Q: The target is a DUF4946 domain-containing protein from Pseudomonas aeruginosa, possibly just one domain of it.

Target sequence: RASEASDVEQLGSRQLATKLGPGGEKEASIELLSLKMMEEESVEIDGQFQSVFDVVQSGYRKAGLGSRCTTPIRSNLGGLASLETHCRISQGNEVLLTQIVAMALGQRAMYSLVYTASPANSVVYRQSYLRTRASLVLR

Starting minibinder: MDEALRARLDREATKLALAVIDEMEEKGITAAERTRTVDGYEITVEAAPDEDDPERYIIFVDVVDEDLNFVNIKFPPLEAQILTRAELEALLA

The predicted pose of the binder on its target:
Amino acid sequence: RASEASDVEQLGSRQLATKLGPGGEKEASIELLSLKMMEEESVEIDGQFQSVFDVVQSGYRKAGLGSRCTTPIRSNLGGLASLETHCRISQGNEVLLTQIVAMALGQRAMYSLVYTASPANSVVYRQSYLRTRASLVLR
Amino acid sequence: MDEALRARLDREATKLALAVIDEMEEKGITAAERTRTVDGYEITVEAAPDEDDPERYIIFVDVVDEDLNFVNIKFPPLEAQILTRAELEALLA
């Protein structure tokens, strides 16, 4: 969720890049979230991914939207081993958004990178997502 | 998944990629997507022209089973393939 209402002061940072179309309409976005972890709070990435994923999907369900997501696959986010899934978000039979969710655990932080695009723009900006995923330097 | 099924999925995914490129050229559009089900597997191809080389296309081929697990074929899931039509046709041989 892109709300400024997040009030968890010690937990991390959020960066958002949005691509706008000619009329100012949002075509795609890439969001990087980093959440600080205590060094002794090592957790399994699979369980942590599921927790983050459930929160994101709960937001869609509360808005009356369905989601259809792949099981996660192993990948790489900014040099860290990651899990990644591809989701289609729908209202009824109409797919409204596509989304790729990647998450990795660093030494002191959890990172997630979320690509969201309309179906018509999904392929156009997927390379930008892949370049961002590859170019980040995360610890 | 056995070797014959994987080979069939490779072939059907390649055919679908060529069909997507054909549609883009026929209609003069700069992005297209098609999905096809083969033996309970869902093959989705998305393509757009490469920014740097007019003979190449940026192609994503994602194959999932009925439980939405990604399936590894010649096209890795969630990865861009940058190929010419001729290179795609060669995969079909």

A: All structures here are computed, and every change in binding reflects a model's prediction for the interface rather than a measurement.

Q: What is the verdict on p.Asp62Glu + p.Ala80Pro in the binder?

A: Very favourable; predicted binding rises sharply, and this candidate becomes the incumbent. On the binder's third strand, Asp62 forms a salt bridge with target Arg126. The longer glutamate pairs with target Arg88 instead, and both hydrogen-bonds to and rests against His86. In a binder loop, Ala80 only grazes target Gln127 and Leu130, whereas proline sits against Leu130. Extra reach and a stiffer loop could both help, but their effects cannot be separated.

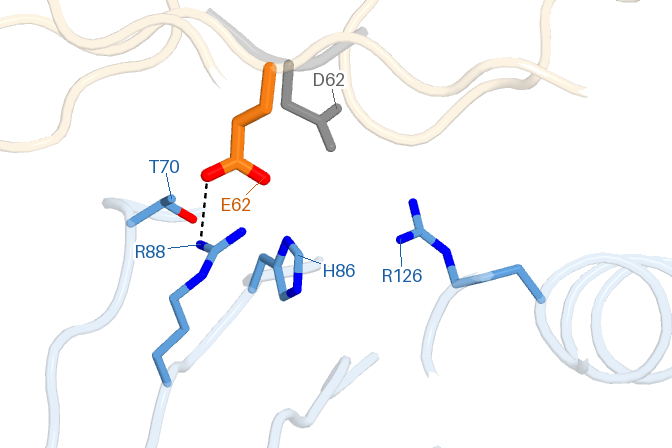
The p.Asp62Glu site with target Thr70, His86, Arg88 and Arg126, showing the old side chain in gray, the new one in orange and target residues in blue. Only one of the repeated predictions is pictured each time, with dashes for its possible hydrogen bonds; only those that persist from model to model count as bonds in the text.

Q: How does p.Glu42Leu + p.Phe60Tyr compare with the incumbent?

A: It falls far short in predicted affinity, and the model cannot place it with confidence. In the incumbent, Glu42 on the second strand pairs with target Arg68, while Phe60 on the third lies against target Val123, Arg126 and Leu130. Leucine cannot form that salt bridge, and tyrosine adds a hydroxyl to the ring. This candidate alone cannot tell us which matters.

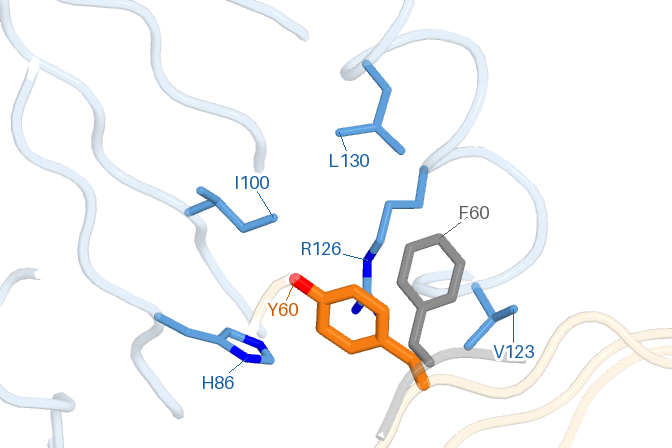
The p.Phe60Tyr site with target His86, Ile100, Val123, Arg126 and Leu130.

Q: Does p.Phe60Tyr by itself hold the target more tightly?

A: Seemingly yes; the predicted grip improves, making this the new incumbent. The ring keeps target Arg126 but leaves Val123 and Leu130, and its hydroxyl may suit these partly polar surroundings. Binder Glu46 gains a salt bridge to target Arg88, binder Ala31 meets target Ala120, and binder Ile58 moves from target Gln127 to Val123, which binder Glu46 and Ala48 release. The previous loss therefore points to p.Glu42Leu.

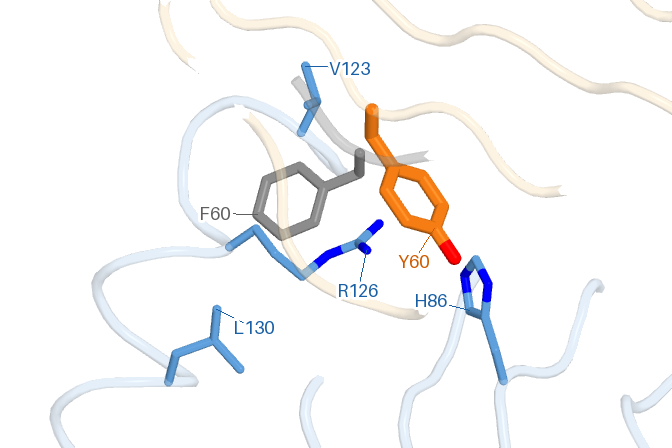
The p.Phe60Tyr site with target His86, Val123, Arg126 and Leu130.

Q: What verdict would you give p.Glu46Asn?

A: Unfavourable; predicted binding goes down. Glu46, on the binder's second strand, bridges target Arg88 and Arg126. The shorter, neutral asparagine touches Arg126 and hydrogen-bonds to target Gln127 and the Val123 backbone. The binder shifts, with its Glu33 switching from target Arg88 to Arg126 and its Glu42 from Arg68 to Arg88. These new pairings apparently cannot replace an acid between the arginines.

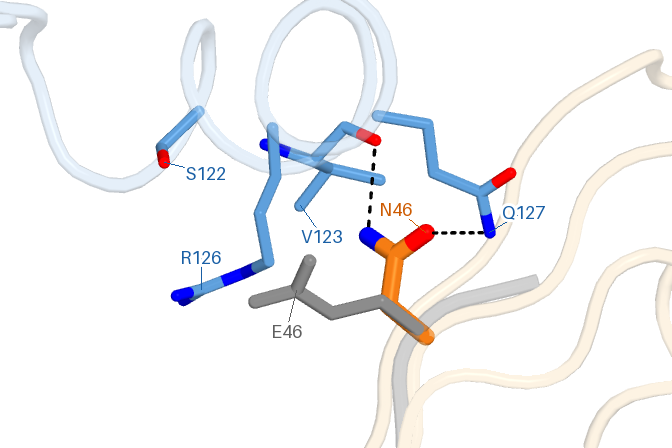
The p.Glu46Asn site with target Ser122, Val123, Arg126 and Gln127, the old binder overlaid on the new pose.

Q: Where does p.Glu46Asn + p.Leu78Phe stand against the incumbent?

A: Far below it in predicted affinity. Asn46 makes the same contacts as before, with a similar shift. Binder Leu78, in a loop, nestles against target Ile73, Glu84, His86 and Ile100. Phenylalanine loses His86, and its backbone hydrogen bond moves from target Arg126 to Arg133. The drop exceeds that of p.Glu46Asn alone, suggesting that the ring adds a cost.

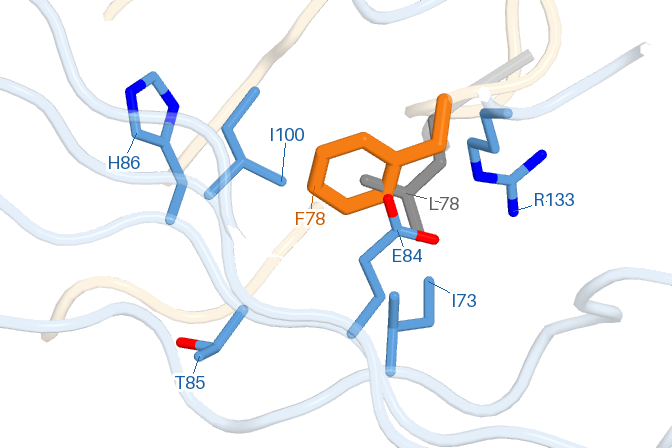
The p.Leu78Phe site with target Ile73, Glu84, Thr85, His86, Ile100 and Arg133, the old binder overlaid on the new pose.

Q: Is the grip any tighter with p.Leu78Phe alone?

A: Seemingly not; it loosens greatly in the prediction. Phenylalanine still touches target Ile73, Glu84 and His86, but loses Ile100 and the backbone hydrogen bond to Arg126. A broad, flat ring probably fits this site less well than branched leucine, even though both are hydrophobic.

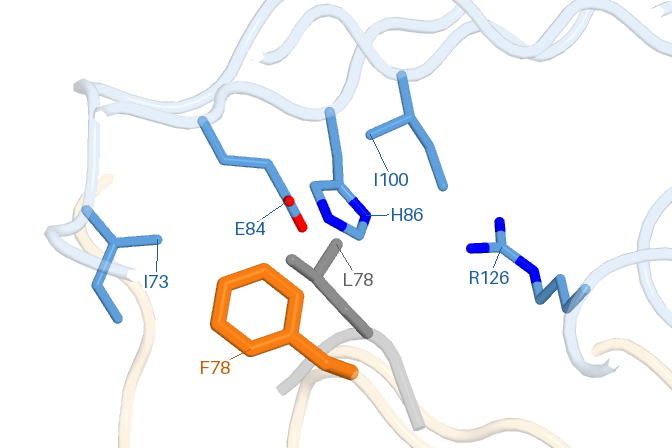
The p.Leu78Phe site with target Ile73, Glu84, His86, Ile100 and Arg126.

Q: How would you judge p.Ile82Pro?

A: Very unfavourable; predicted binding plunges, and no reliable pose emerges. Ile82 lies on the binder's fourth strand and has no lasting contact with the target. Proline lacks the backbone NH used in strand pairing and restricts the chain's angles, so it may disturb the sheet that presents the binding residues.

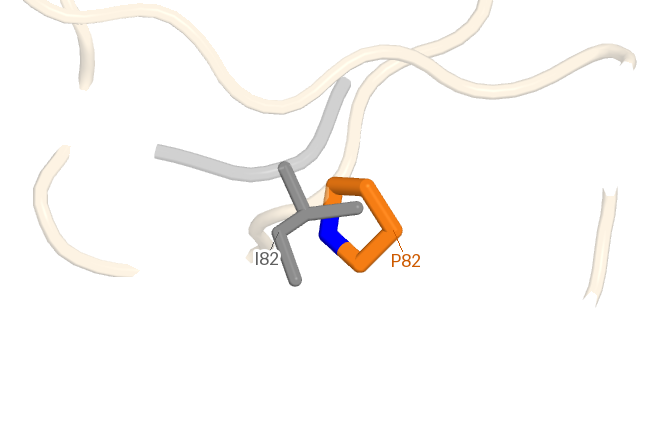
The p.Ile82Pro site, with the variant overlaid on the earlier design's pose and no target residue near enough to draw.

Q: How does p.Glu62Gln measure up to the incumbent?

A: It falls well short in predicted affinity, with no trustworthy placement. Glutamine has nearly the shape of binder Glu62 and could in principle still hydrogen-bond to target His86, but it cannot form the salt bridge to Arg88. That suggests the charge matters here, beyond length alone.

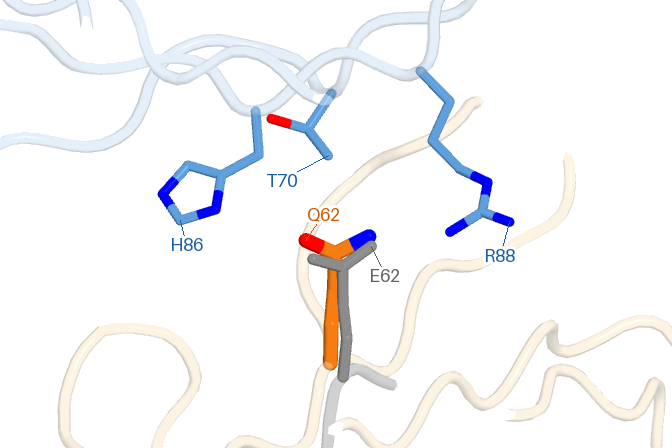
The p.Glu62Gln site with target Thr70, His86 and Arg88.

Q: Does p.Leu78His hold on more firmly?

A: Seemingly not; its modelled grip loosens, though less than with phenylalanine. Of leucine's target partners, histidine keeps only Ile73. Binder Glu62 also loses its hydrogen bond to target His86, although binder Phe70 now touches that residue. Neither ring reproduces leucine's fit, and the contacts do not explain why histidine costs less.

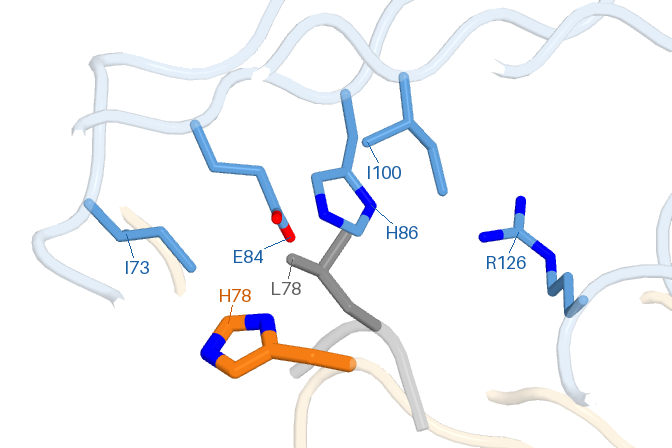
The p.Leu78His site with target Ile73, Glu84, His86, Ile100 and Arg126.

Q: What is the verdict on p.Phe70His?

A: Strongly unfavourable; computed binding drops steeply. Phe70, in a binder loop, covers target Thr70 and Ile73. Histidine keeps both and adds a hydrogen bond to Thr70, while binder Leu78 loses its backbone bond to target Arg126. The patch may prefer a large nonpolar ring, and a new hydrogen bond need not repay the cost of taking a polar group out of water.

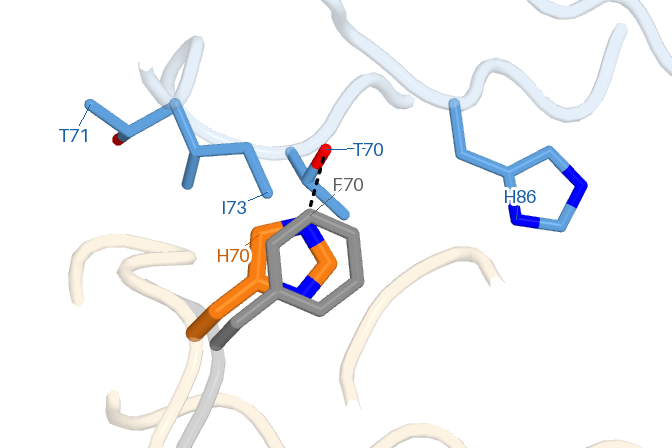
The p.Phe70His site with target Thr70, Thr71, Ile73 and His86.

Q: How does p.Glu46Ser compare with the incumbent?

A: It trails far behind in predicted affinity. Serine touches target Val123 but gives up the salt bridges to Arg88 and Arg126. The binder shifts, and its Glu33 also loses target Arg88, while its Tyr60 gains target Leu130. Like asparagine, serine seems to lack the charge and reach this position needs.

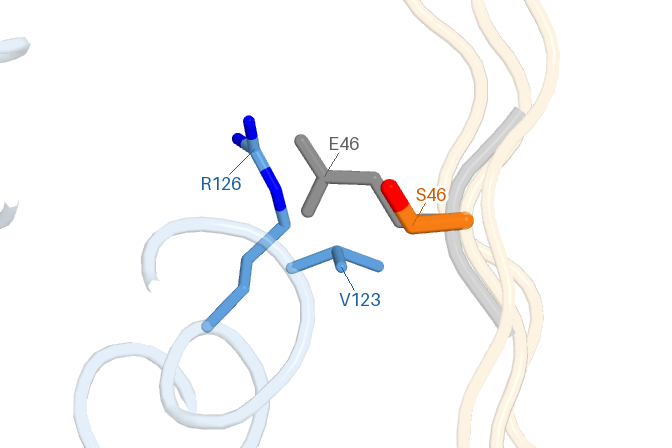
The p.Glu46Ser site with target Val123 and Arg126, the old binder overlaid on the new pose.

Q: Does p.Pro80Val tighten the hold?

A: Seemingly not; the predicted grip stays similar, so the incumbent keeps its place. Pro80 now rests on target Arg126, and valine touches both that and Gln127. Binder Tyr60 gains a hydrogen bond to target His86, while binder Glu33 loses target Arg88 and binder Glu46 loses target Arg126. These changes may offset one another, and proline's ring appears dispensable.

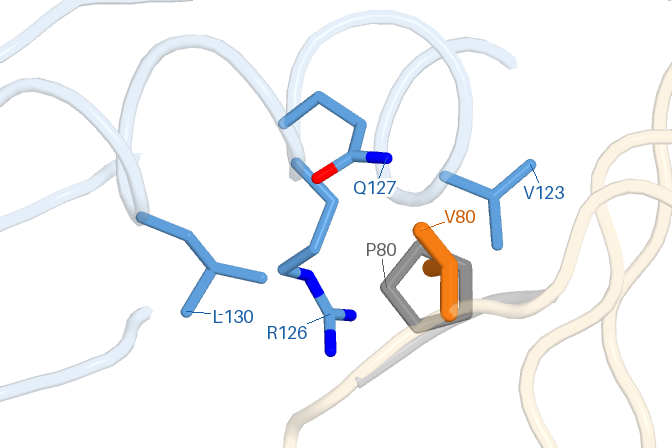
The p.Pro80Val site with target Val123, Arg126, Gln127 and Leu130.

Q: What verdict does p.Glu79Phe get?

A: Very unfavourable; modelled binding falls heavily. Glu79, in the same binder loop as Leu78, leans on target Leu130. Phenylalanine might seem a natural partner for leucine, yet it finds no consistent target contact, and binder Glu33 loses its salt bridge to target Arg88. Removing an acid near an arginine-rich surface may contribute.

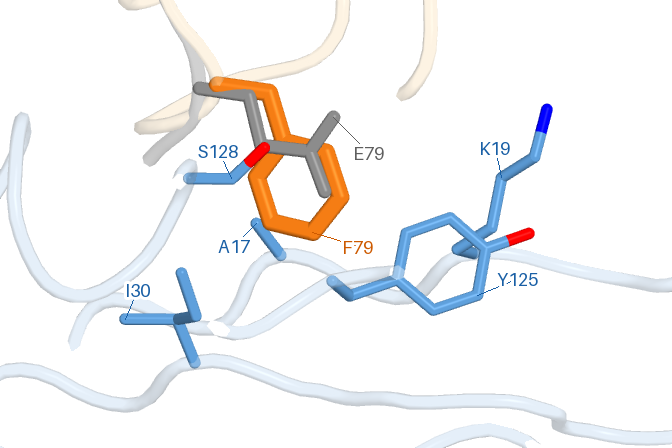
The p.Glu79Phe site with target Ala17, Lys19, Ile30, Tyr125 and Ser128, the old binder overlaid on the new pose.

Q: Where does p.Ile59Met stand relative to the incumbent?

A: Far behind in predicted affinity. Ile59, on the binder's third strand, only brushes target Val123, and methionine has no stable target contact. However, binder Glu46 loses its salt bridges to target Arg88 and Arg126 and rests on Val123 instead. Beta-branched isoleucine favours strands, so it may help keep the sheet aligned with the target.

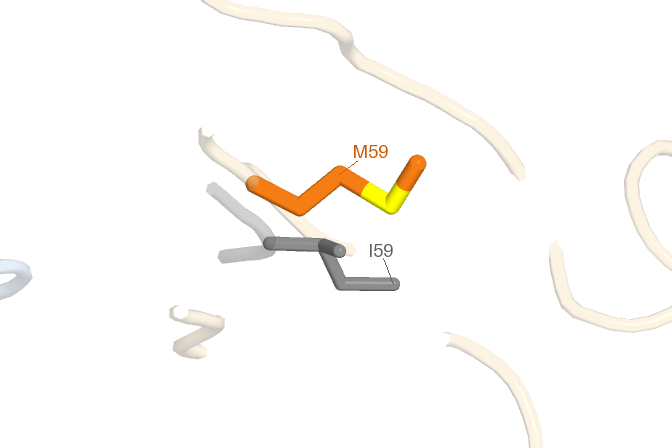
The p.Ile59Met site, with no target residue near enough to draw.

Q: Does p.Leu5Arg + p.Glu46Asn bind more tightly?

A: Seemingly not; the predicted hold is much weaker, and the pose is uncertain. Asparagine again removes the charge facing target Arg88 and Arg126. Leu5, in the binder's first helix, makes no regular target contact, so contacts do not explain the drop beyond p.Glu46Asn alone. Arginine might unsettle the binder's own packing.

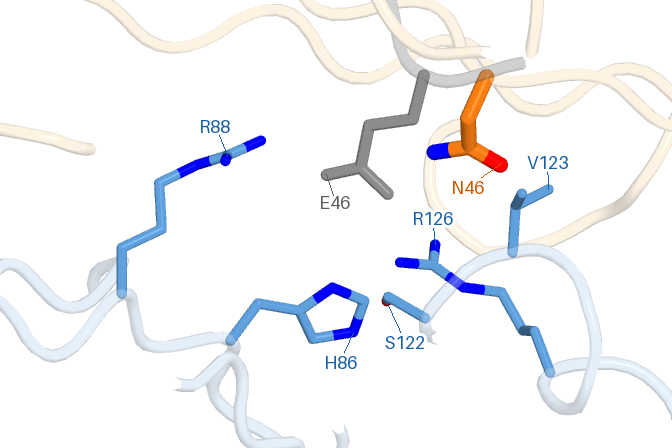
The p.Glu46Asn site with target His86, Arg88, Ser122, Val123 and Arg126.

Q: How would you judge p.Glu46Asn + p.Ile58Leu?

A: Strongly unfavourable; predicted binding falls further than with p.Glu46Asn alone. Asn46 again trades its salt bridges for hydrogen bonds in a shifted pose. On the binder's third strand, Ile58 lies against target Val123, whereas leucine makes a backbone hydrogen bond to Gln127 instead. Losing that nonpolar contact may add to the cost, at least alongside Asn46.

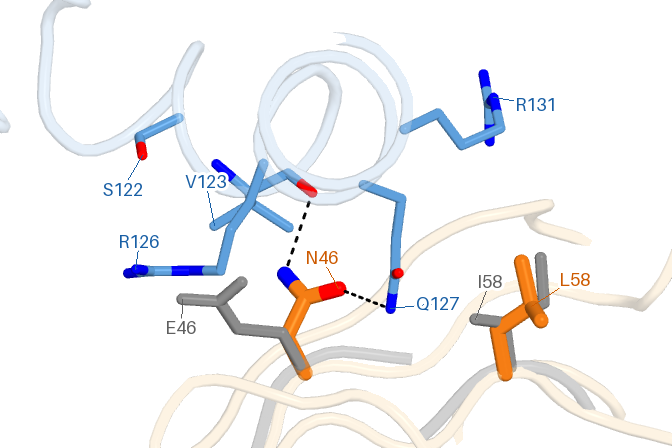
The p.Glu46Asn + p.Ile58Leu sites with target Ser122, Val123, Arg126, Gln127 and Arg131, the old binder overlaid on the new pose.

Q: How does p.Glu46Arg fare against the incumbent?

A: It falls far short in predicted affinity, and the model settles on no dependable arrangement. A positive side chain replaces the acid that engages target Arg88 and Arg126, probably turning attraction into repulsion. Together with asparagine and serine, this argues for a negative charge here.

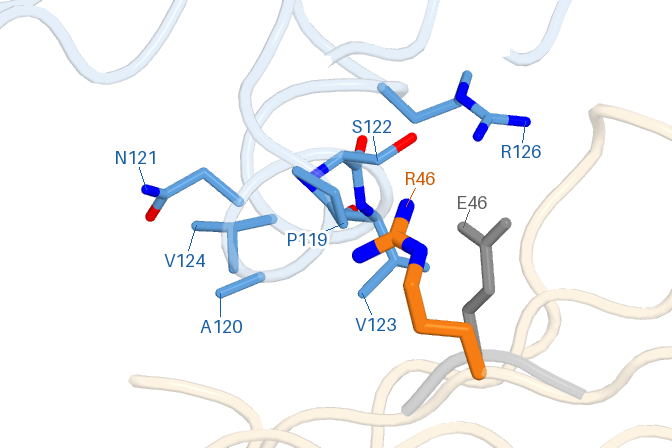
The p.Glu46Arg site with target Pro119, Ala120, Asn121, Ser122, Val123, Val124 and Arg126, the variant overlaid on the earlier design's pose.

Q: Does p.Phe70Ile grip the target more firmly?

A: Seemingly not; the computed grip loosens, though less than with histidine. Isoleucine still touches target Thr70 and Ile73, but binder Glu62 and Asp67 lose hydrogen bonds to target His86 and Thr71, respectively, and binder Leu78 leaves target Glu84. Staying nonpolar appears to help, but phenylalanine's size and shape may also position its neighbours.

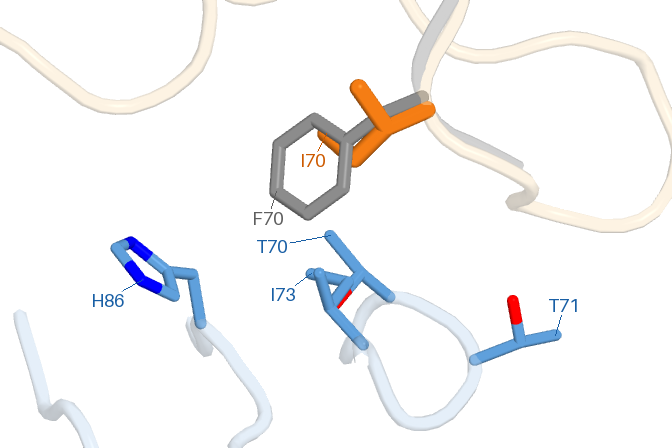
The p.Phe70Ile site with target Thr70, Thr71, Ile73 and His86.

Q: What is the verdict on p.Glu3Asp + p.Leu78Phe?

A: Very unfavourable; predicted binding drops sharply, with no convincing pose. Glu3, in the binder's first helix, has no persistent target contact, and aspartate keeps its charge but favours helices less. Replacing Leu78, the partner of target Ile73, Glu84, His86 and Ile100, with phenylalanine is already costly alone, so the effect of p.Glu3Asp remains unclear.

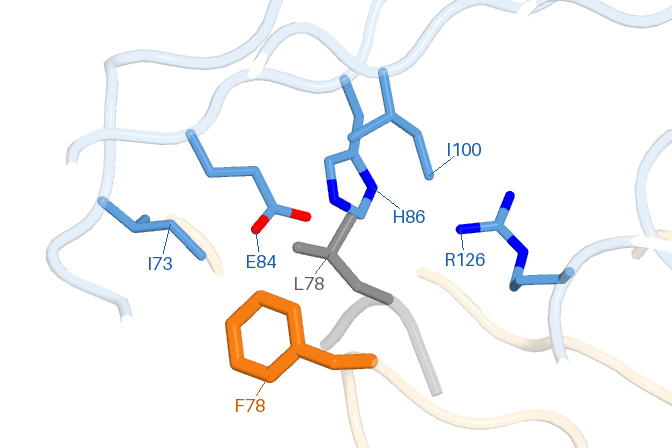
The p.Leu78Phe site with target Ile73, Glu84, His86, Ile100 and Arg126.

Q: Which design comes out best overall?

A: The incumbent carrying p.Phe60Tyr + p.Asp62Glu + p.Ala80Pro. It is predicted to bind far better than the starting design, with a confidently modelled interface.

Its sequence: MDEALRARLDREATKLALAVIDEMEEKGITAAERTRTVDGYEITVEAAPDEDDPERYIIYVEVVDEDLNFVNIKFPPLEPQILTRAELEALLA

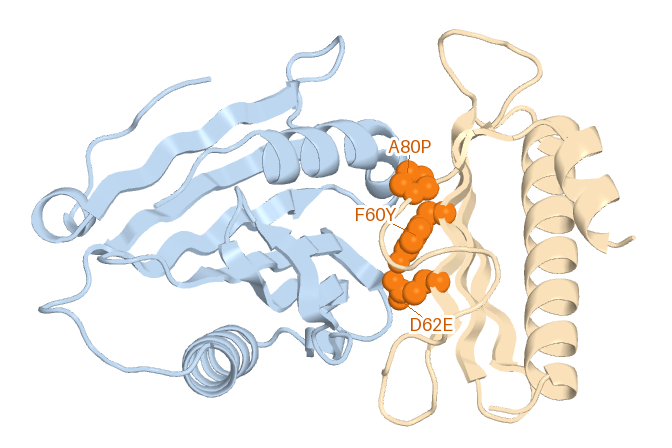
The whole final complex, with the target in pale blue, the binder in pale orange and side chains that differ from the start as orange spheres.

Q: What does this target want from a binder?

A: The predictions favour a sheet that presents acids to the target's arginines. Binder Glu46 engages Arg88 and Arg126, Glu62 engages Arg88 and His86, and Glu42 pairs with Arg68. Binder Glu33 also reaches Arg88, though it is never substituted. Among these acids, tyrosine is preferred to phenylalanine at binder position 60, against target Arg126.

They also favour closely fitting nonpolar side chains: binder Leu78 against target Ile73, Glu84, His86 and Ile100, binder Phe70 over target Thr70 and Ile73, and probably binder Ile58 on target Val123. Binder residues 67 to 69 hydrogen-bond to target Thr71. Binder position 80 accepts proline or valine, while 79 does better as glutamate than as phenylalanine.

The predictions argue against removing the charge at binder positions 42, 46 or 62, reversing it at 46, putting a ring at 78, or using something smaller or more polar at 70. They also favour keeping binder Ile59 and Ile82, which have little or no contact with the target but may support the sheet that faces it.